# A minibinder for a Fluviicola anti-sigma factor antagonist

The target is an anti-sigma factor antagonist from Fluviicola: MSTRFEITKSSNFVLVKISGRIISDEGLSDALDQIEKSVSADLKAVLCDCSKLEYCNSTGLNFFVRILTRARKTGLDCVLVNLQPTVKKLFEISKLNEIFSCFNSTEEVEAKFNKEK

The starting binder is: GEEERKRIKERIEKEISGVVKIIKKLLLQFGAARKRHNRIIARLNKMSDSERRERLKKYYRERHERLADRIERRIKKYMRILGALLARYEAV

All structures and binding outcomes here are computed predictions, not measurements.

## Both helices along the target surface

Q: Binder Gly83, on helix 2, only grazes target Ser58. Could Gly83 to Tyr give the binder a tighter hold?

A: No, the predicted hold is looser, so the starting design remains the parent. Tyr83 rests against Ser58, but binder Lys24 and Met79 lose contact with target Glu98 and Asn62, respectively. Fitting in the ring may shift the binder.

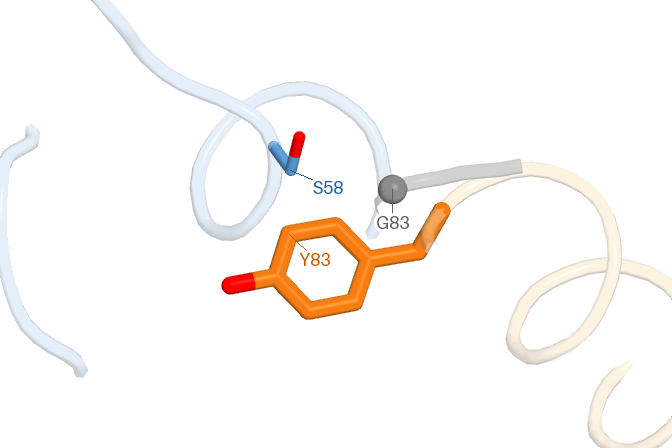
Gly83 to Tyr beside target Ser58, with the old residue gray, the new one orange and the target's residues blue. Each close-up shows one of several predicted models, with close polar atoms joined by dashes; the text counts only contacts that most of the models share.

Q: Binder Lys24, on helix 1, forms a salt bridge with target Glu98 and touches target Ile99. Does binding survive Lys24 to Ala intact?

A: No, predicted binding weakens sharply. Ala24 still reaches Ile99, but the bridge is gone. Alanine may be too small here, so the loss need not reflect charge alone.

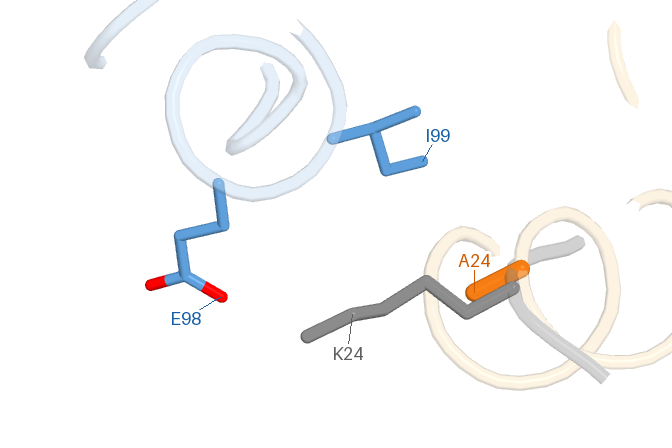
Lys24 to Ala, with target Glu98 and Ile99.

Q: Binder Val20 lies against target Lys95. How does Val20 to Arg change affinity?

A: Predicted affinity is about unchanged. Arg20 keeps Lys95, adds target Ile99 and pairs with target Glu98, while binder Lys24 loses its bridge to that glutamate. One salt bridge apparently replaces another.

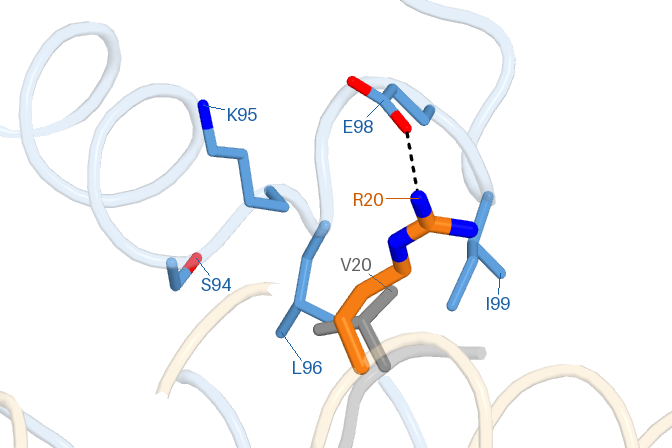
Val20 to Arg, with target Lys95, Glu98 and Ile99.

Q: Binder Met79 nestles against target Leu61, Asn62 and Val65. Is it true that Met79 to Tyr would leave binding unaffected?

A: No, predicted binding drops steeply. Tyr79 meets target Val65 and Arg66 but leaves Leu61 and Asn62, and binder Leu82 loses target Leu96. The rigid ring probably cannot fit where flexible methionine does.

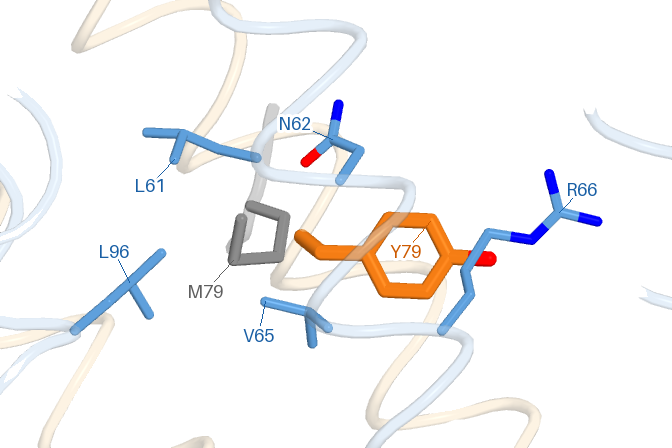
Met79 to Tyr, with target Leu61, Asn62, Val65 and Arg66.

## Around target Thr69 and its helix

Q: Binder Phe30 lies across target Thr69, Arg72 and Lys73. Does Phe30 to Tyr compromise recognition?

A: No, modelled recognition is essentially unaffected. Tyr30 keeps the same partners, although binder Glu72 loses its hydrogen bond to Thr69. There seems to be room for the hydroxyl, but no reward.

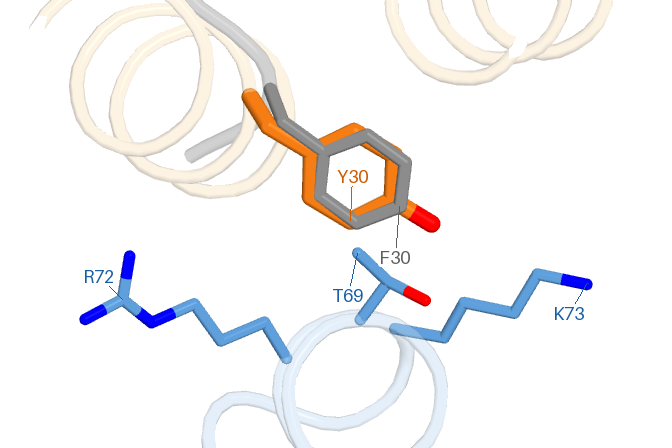
Phe30 to Tyr, with target Thr69, Arg72 and Lys73.

Q: Binder Leu27 touches target Leu68 and Ile99. Could Leu27 to Pro tighten the hold?

A: No, the predicted hold is far looser. Pro27 keeps only Leu68. Proline lacks the backbone hydrogen needed for helical hydrogen bonding, so it probably distorts helix 1.

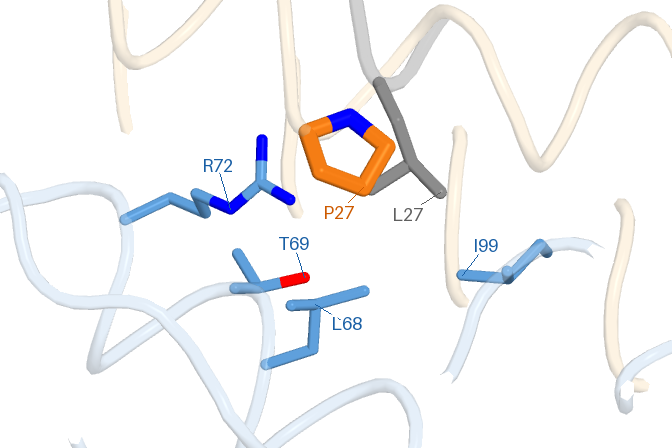
Leu27 to Pro, with target Leu68 and Ile99.

Q: Binder Lys76, on helix 2, has no lasting contact with the target. Does binding survive Lys76 to Gln intact?

A: Yes, and predicted binding improves, making this variant the parent. Gln76 hydrogen-bonds to target Asn62 and lies against target Arg66, while binder Glu65 gains a salt bridge with target Lys73. A neutral amide likely settles beside arginine more readily than a positive lysine does.

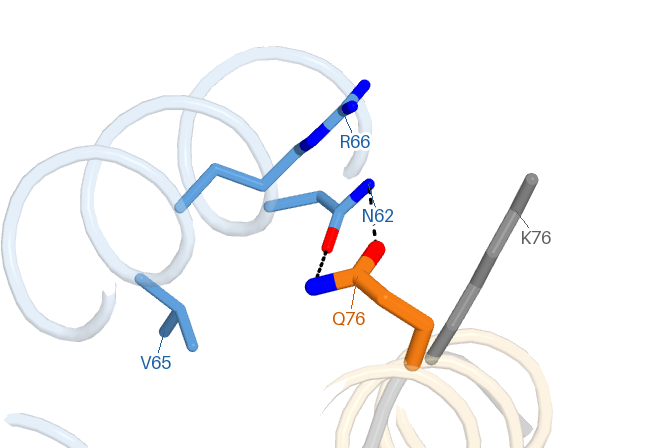
Lys76 to Gln, with target Asn62, Val65 and Arg66.

Q: The parent still has Phe30 against target Thr69, Arg72 and Lys73. How does Phe30 to Met change affinity?

A: It raises predicted affinity, and Met30 joins Gln76 in the parent. Met30 keeps Arg72 and Lys73. Binder Leu27 now touches Thr69 and hydrogen-bonds through its backbone to Arg72, and binder His64 bonds to the backbone of Lys73. The slimmer side chain may let both helices settle better, outweighing the lost salt bridges from binder Lys24 to target Glu98 and binder Asp69 to target Lys73.

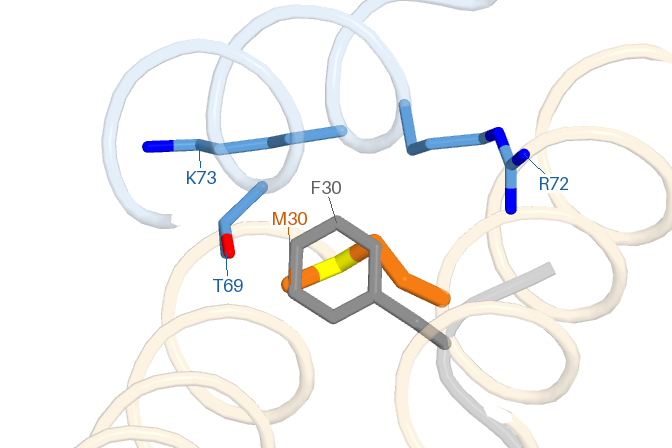
Phe30 to Met, with target Thr69, Arg72 and Lys73.

Q: Binder Leu28 just brushes target Arg72. Is it true that Leu28 to Gln would leave binding unaffected?

A: Yes, predicted binding is essentially the same. Gln28 also only skims Arg72, so this position probably contributes little.

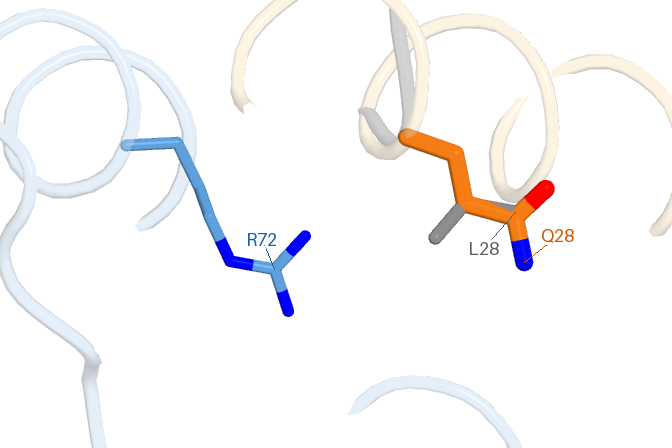
Leu28 to Gln, with target Arg72.

## The target patch from Ile93 to Ile99

Q: Binder Leu82 sits against target Leu96. Does Leu82 to His compromise recognition?

A: No, predicted recognition holds steady. His82 keeps Leu96 and touches target Ser94, hydrogen-bonding to its backbone. That bond may offset the cost of burying a more polar group.

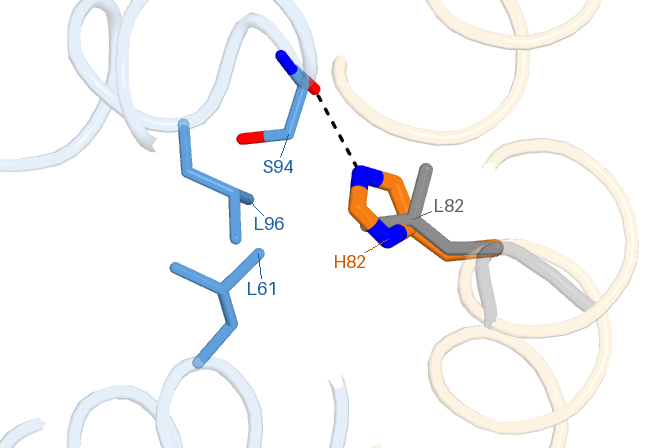
Leu82 to His, with target Leu61, Ser94 and Leu96.

Q: In this parent, Lys24 touches only target Ile99. Could Lys24 to Trp give a tighter hold?

A: No, the computed hold stays similar, and Trp24 touches the same residue. Taken with the alanine result in an earlier parent, this suggests that size matters more here than charge.

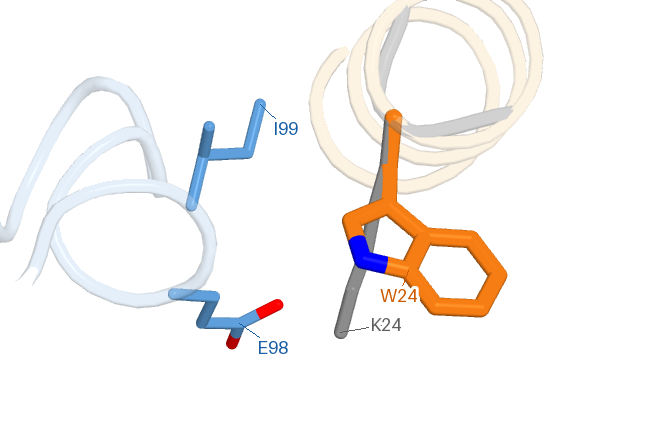
Lys24 to Trp, with target Glu98 and Ile99.

Q: Binder Tyr89, near the end of helix 2, leans on target Ile93. Does binding survive Tyr89 to Met intact?

A: Yes, it is predicted to stay intact, although Met89 makes no persistent contact. The ring seems dispensable, perhaps because binder Leu86 also covers Ile93.

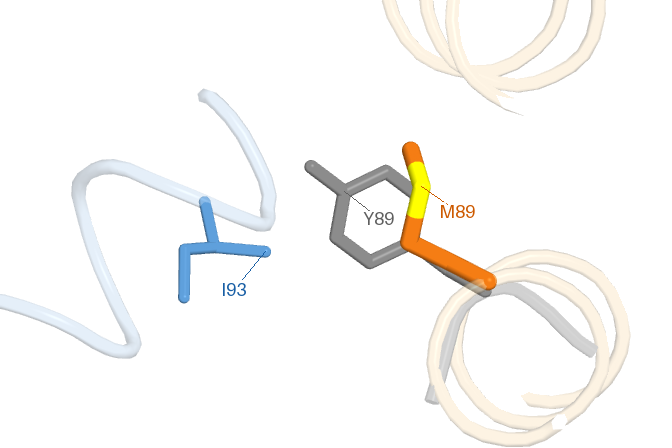
Tyr89 to Met, with target Ile93.

## The target's basic face, Arg66 to Lys73

Q: Binder Glu72 touches target Thr69 and forms a salt bridge with target Arg70. How does Glu72 to Thr change affinity?

A: Expected affinity hardly moves. Thr72 keeps Thr69 and gives up Arg70. The bridge apparently adds little, as is common when water competes for the charges.

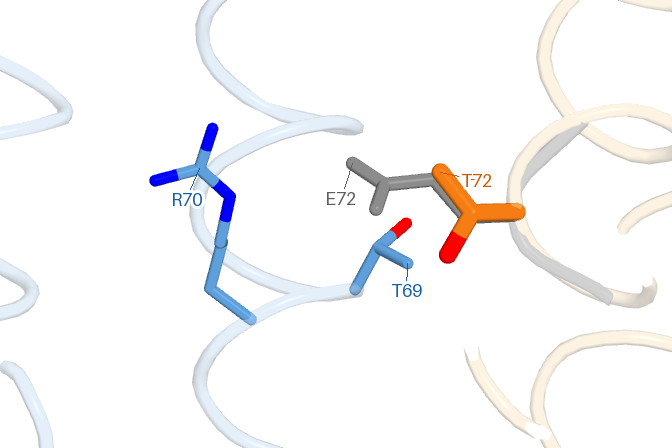
Glu72 to Thr, with target Thr69 and Arg70.

Q: Binder Ile75 rests on target Thr69. Is it true that Ile75 to Trp would leave binding unaffected?

A: No, predicted binding falls a long way. Trp75 reaches target Val65 and Arg66 as well as Thr69, but binder Ile16 loses target Lys95, and binder Val20 and Ile23 lose target Ile99. The large ring may act as a wedge that tilts part of helix 1 away.

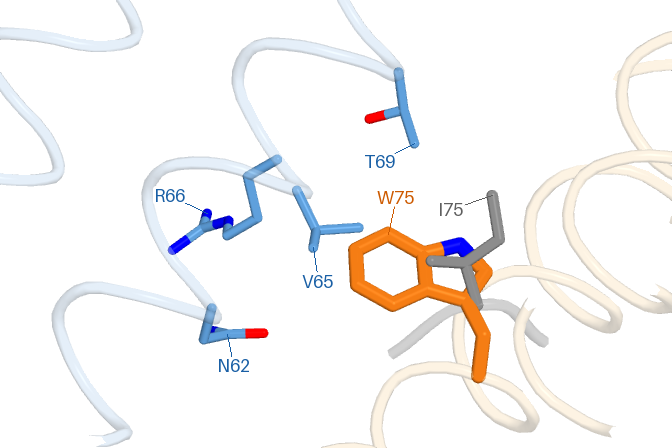
Ile75 to Trp, with target Val65, Arg66 and Thr69.

Q: Binder Met30 lies along target Arg72 and Lys73. Does Met30 to Asp compromise recognition?

A: Yes, modelled recognition suffers badly. Despite those positive neighbours, Asp30 finds no stable partner, and binder Val20 and Ile23 slip off target Ile99. The position probably needs nonpolar surface against the arginine and lysine stems, which Met, Phe and Tyr offer and short, charged Asp does not.

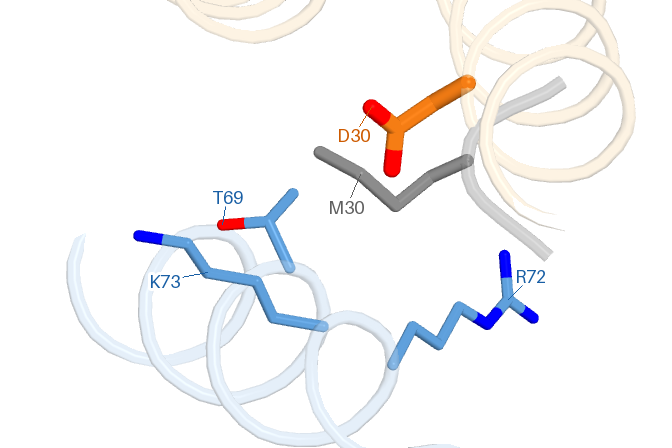
Met30 to Asp, with target Thr69, Arg72 and Lys73.

## The contact face of binder helix 1

Q: The parent's Val20 touches target Lys95 and Ile99. Could Val20 to Gln tighten the hold?

A: No, the predicted hold is similar. Gln20 keeps both partners and hydrogen-bonds to the Lys95 backbone, but binder Ile16 loses Lys95 and binder Ile23 loses Ile99. As with arginine, gains and losses seem to cancel.

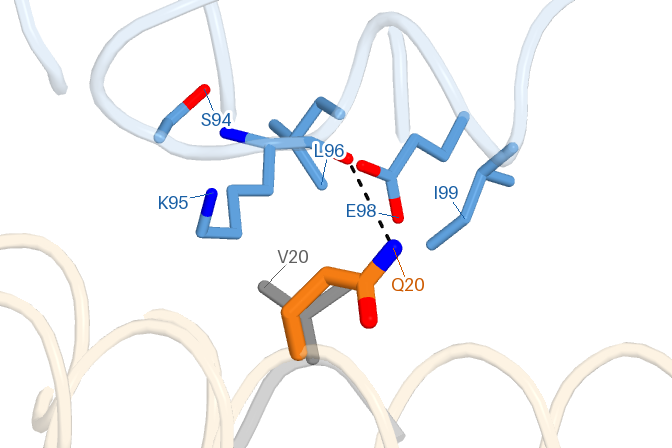
Val20 to Gln, with target Lys95 and Ile99.

Q: Binder Leu27 contacts target Leu68, Thr69 and Ile99, and its backbone bonds to target Arg72. Does binding survive Leu27 to Ser intact?

A: Yes, computed binding is about the same. Ser27 hydrogen-bonds to Arg72 but loses the packing, and the contacts do not fully explain why that costs so little. This supports backbone distortion as the earlier problem with proline.

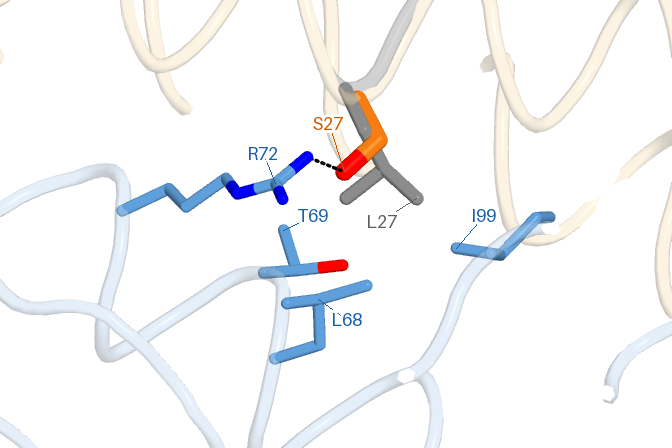
Leu27 to Ser, with target Leu68, Thr69, Arg72 and Ile99.

## Binder helix 2 near target Lys73

Q: Binder Glu65 forms a salt bridge with target Lys73. How does Glu65 to Asp change affinity?

A: Predicted affinity stays about level. Asp65 keeps the bridge, probably because the flexible lysine can adjust to a shorter partner.

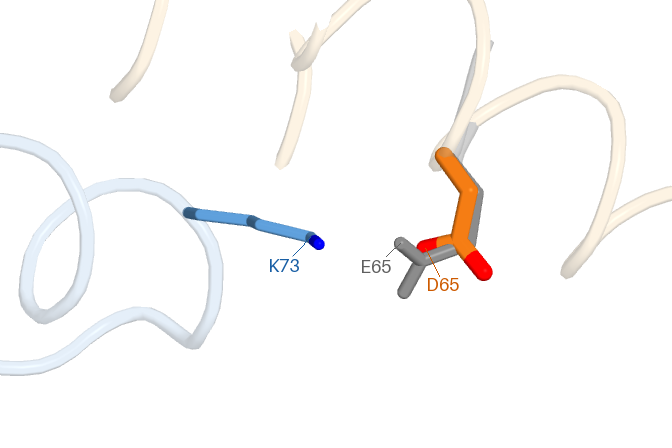
Glu65 to Asp, with target Lys73.

Q: The parent's Asp69 makes no consistent contact with the target. Is it true that Asp69 to Tyr would leave binding unaffected?

A: Yes, predicted binding is essentially unaffected. Tyr69 does not engage the target either, which likely explains the tolerance.

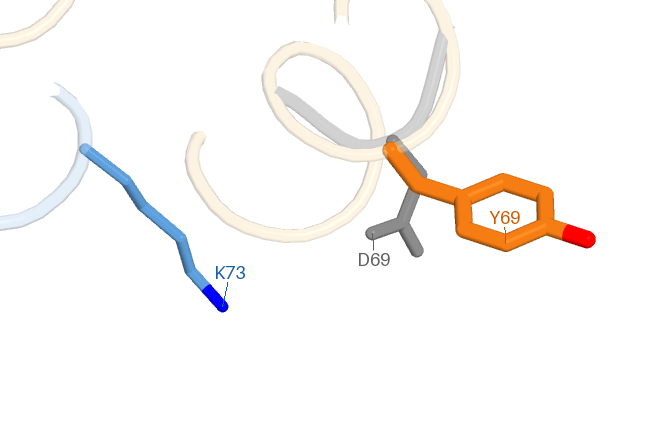
Asp69 to Tyr, with target Lys73.

## The whole interface

The best design carries the substitutions Lys76 to Gln and Phe30 to Met, and is predicted to bind far better than the start: GEEERKRIKERIEKEISGVVKIIKKLLLQMGAARKRHNRIIARLNKMSDSERRERLKKYYRERHERLADRIERRIQKYMRILGALLARYEAV

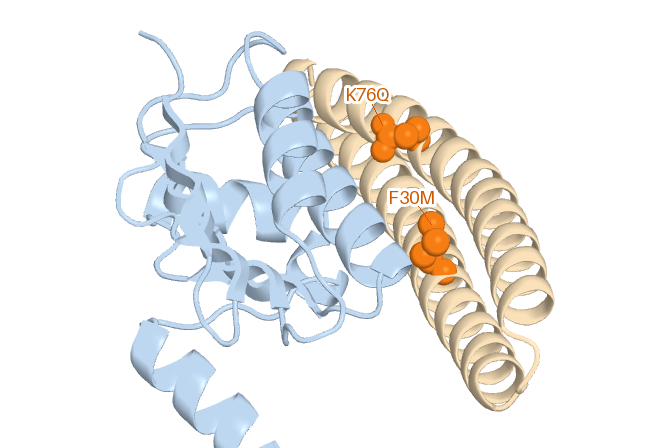
The final complex, with the target pale blue, the binder pale orange and the changed side chains, Met30 and Gln76, as orange spheres.

Along the target helix from Leu61 to Lys73, the predictions favor flexible, uncharged binder side chains: Met79 against target Leu61 and Val65, Gln76 bonded to target Asn62, and Met30 along target Arg72 and Lys73. They also favor moderately sized binder Ile75 beside target Thr69.

The target patch from Ile93 to Ile99 is covered largely by the binder's nonpolar Ile16, Val20, Ile23, Leu27, Leu82 and Leu86. Positions 20, 27 and 82 also accept polar residues that find a bonding partner, and position 24 appears to want a large side chain. Individual salt bridges often seem expendable.

The predictions disfavor bulky rings at binder positions 75, 79 and 83, proline at 27, alanine at 24 and aspartate at 30.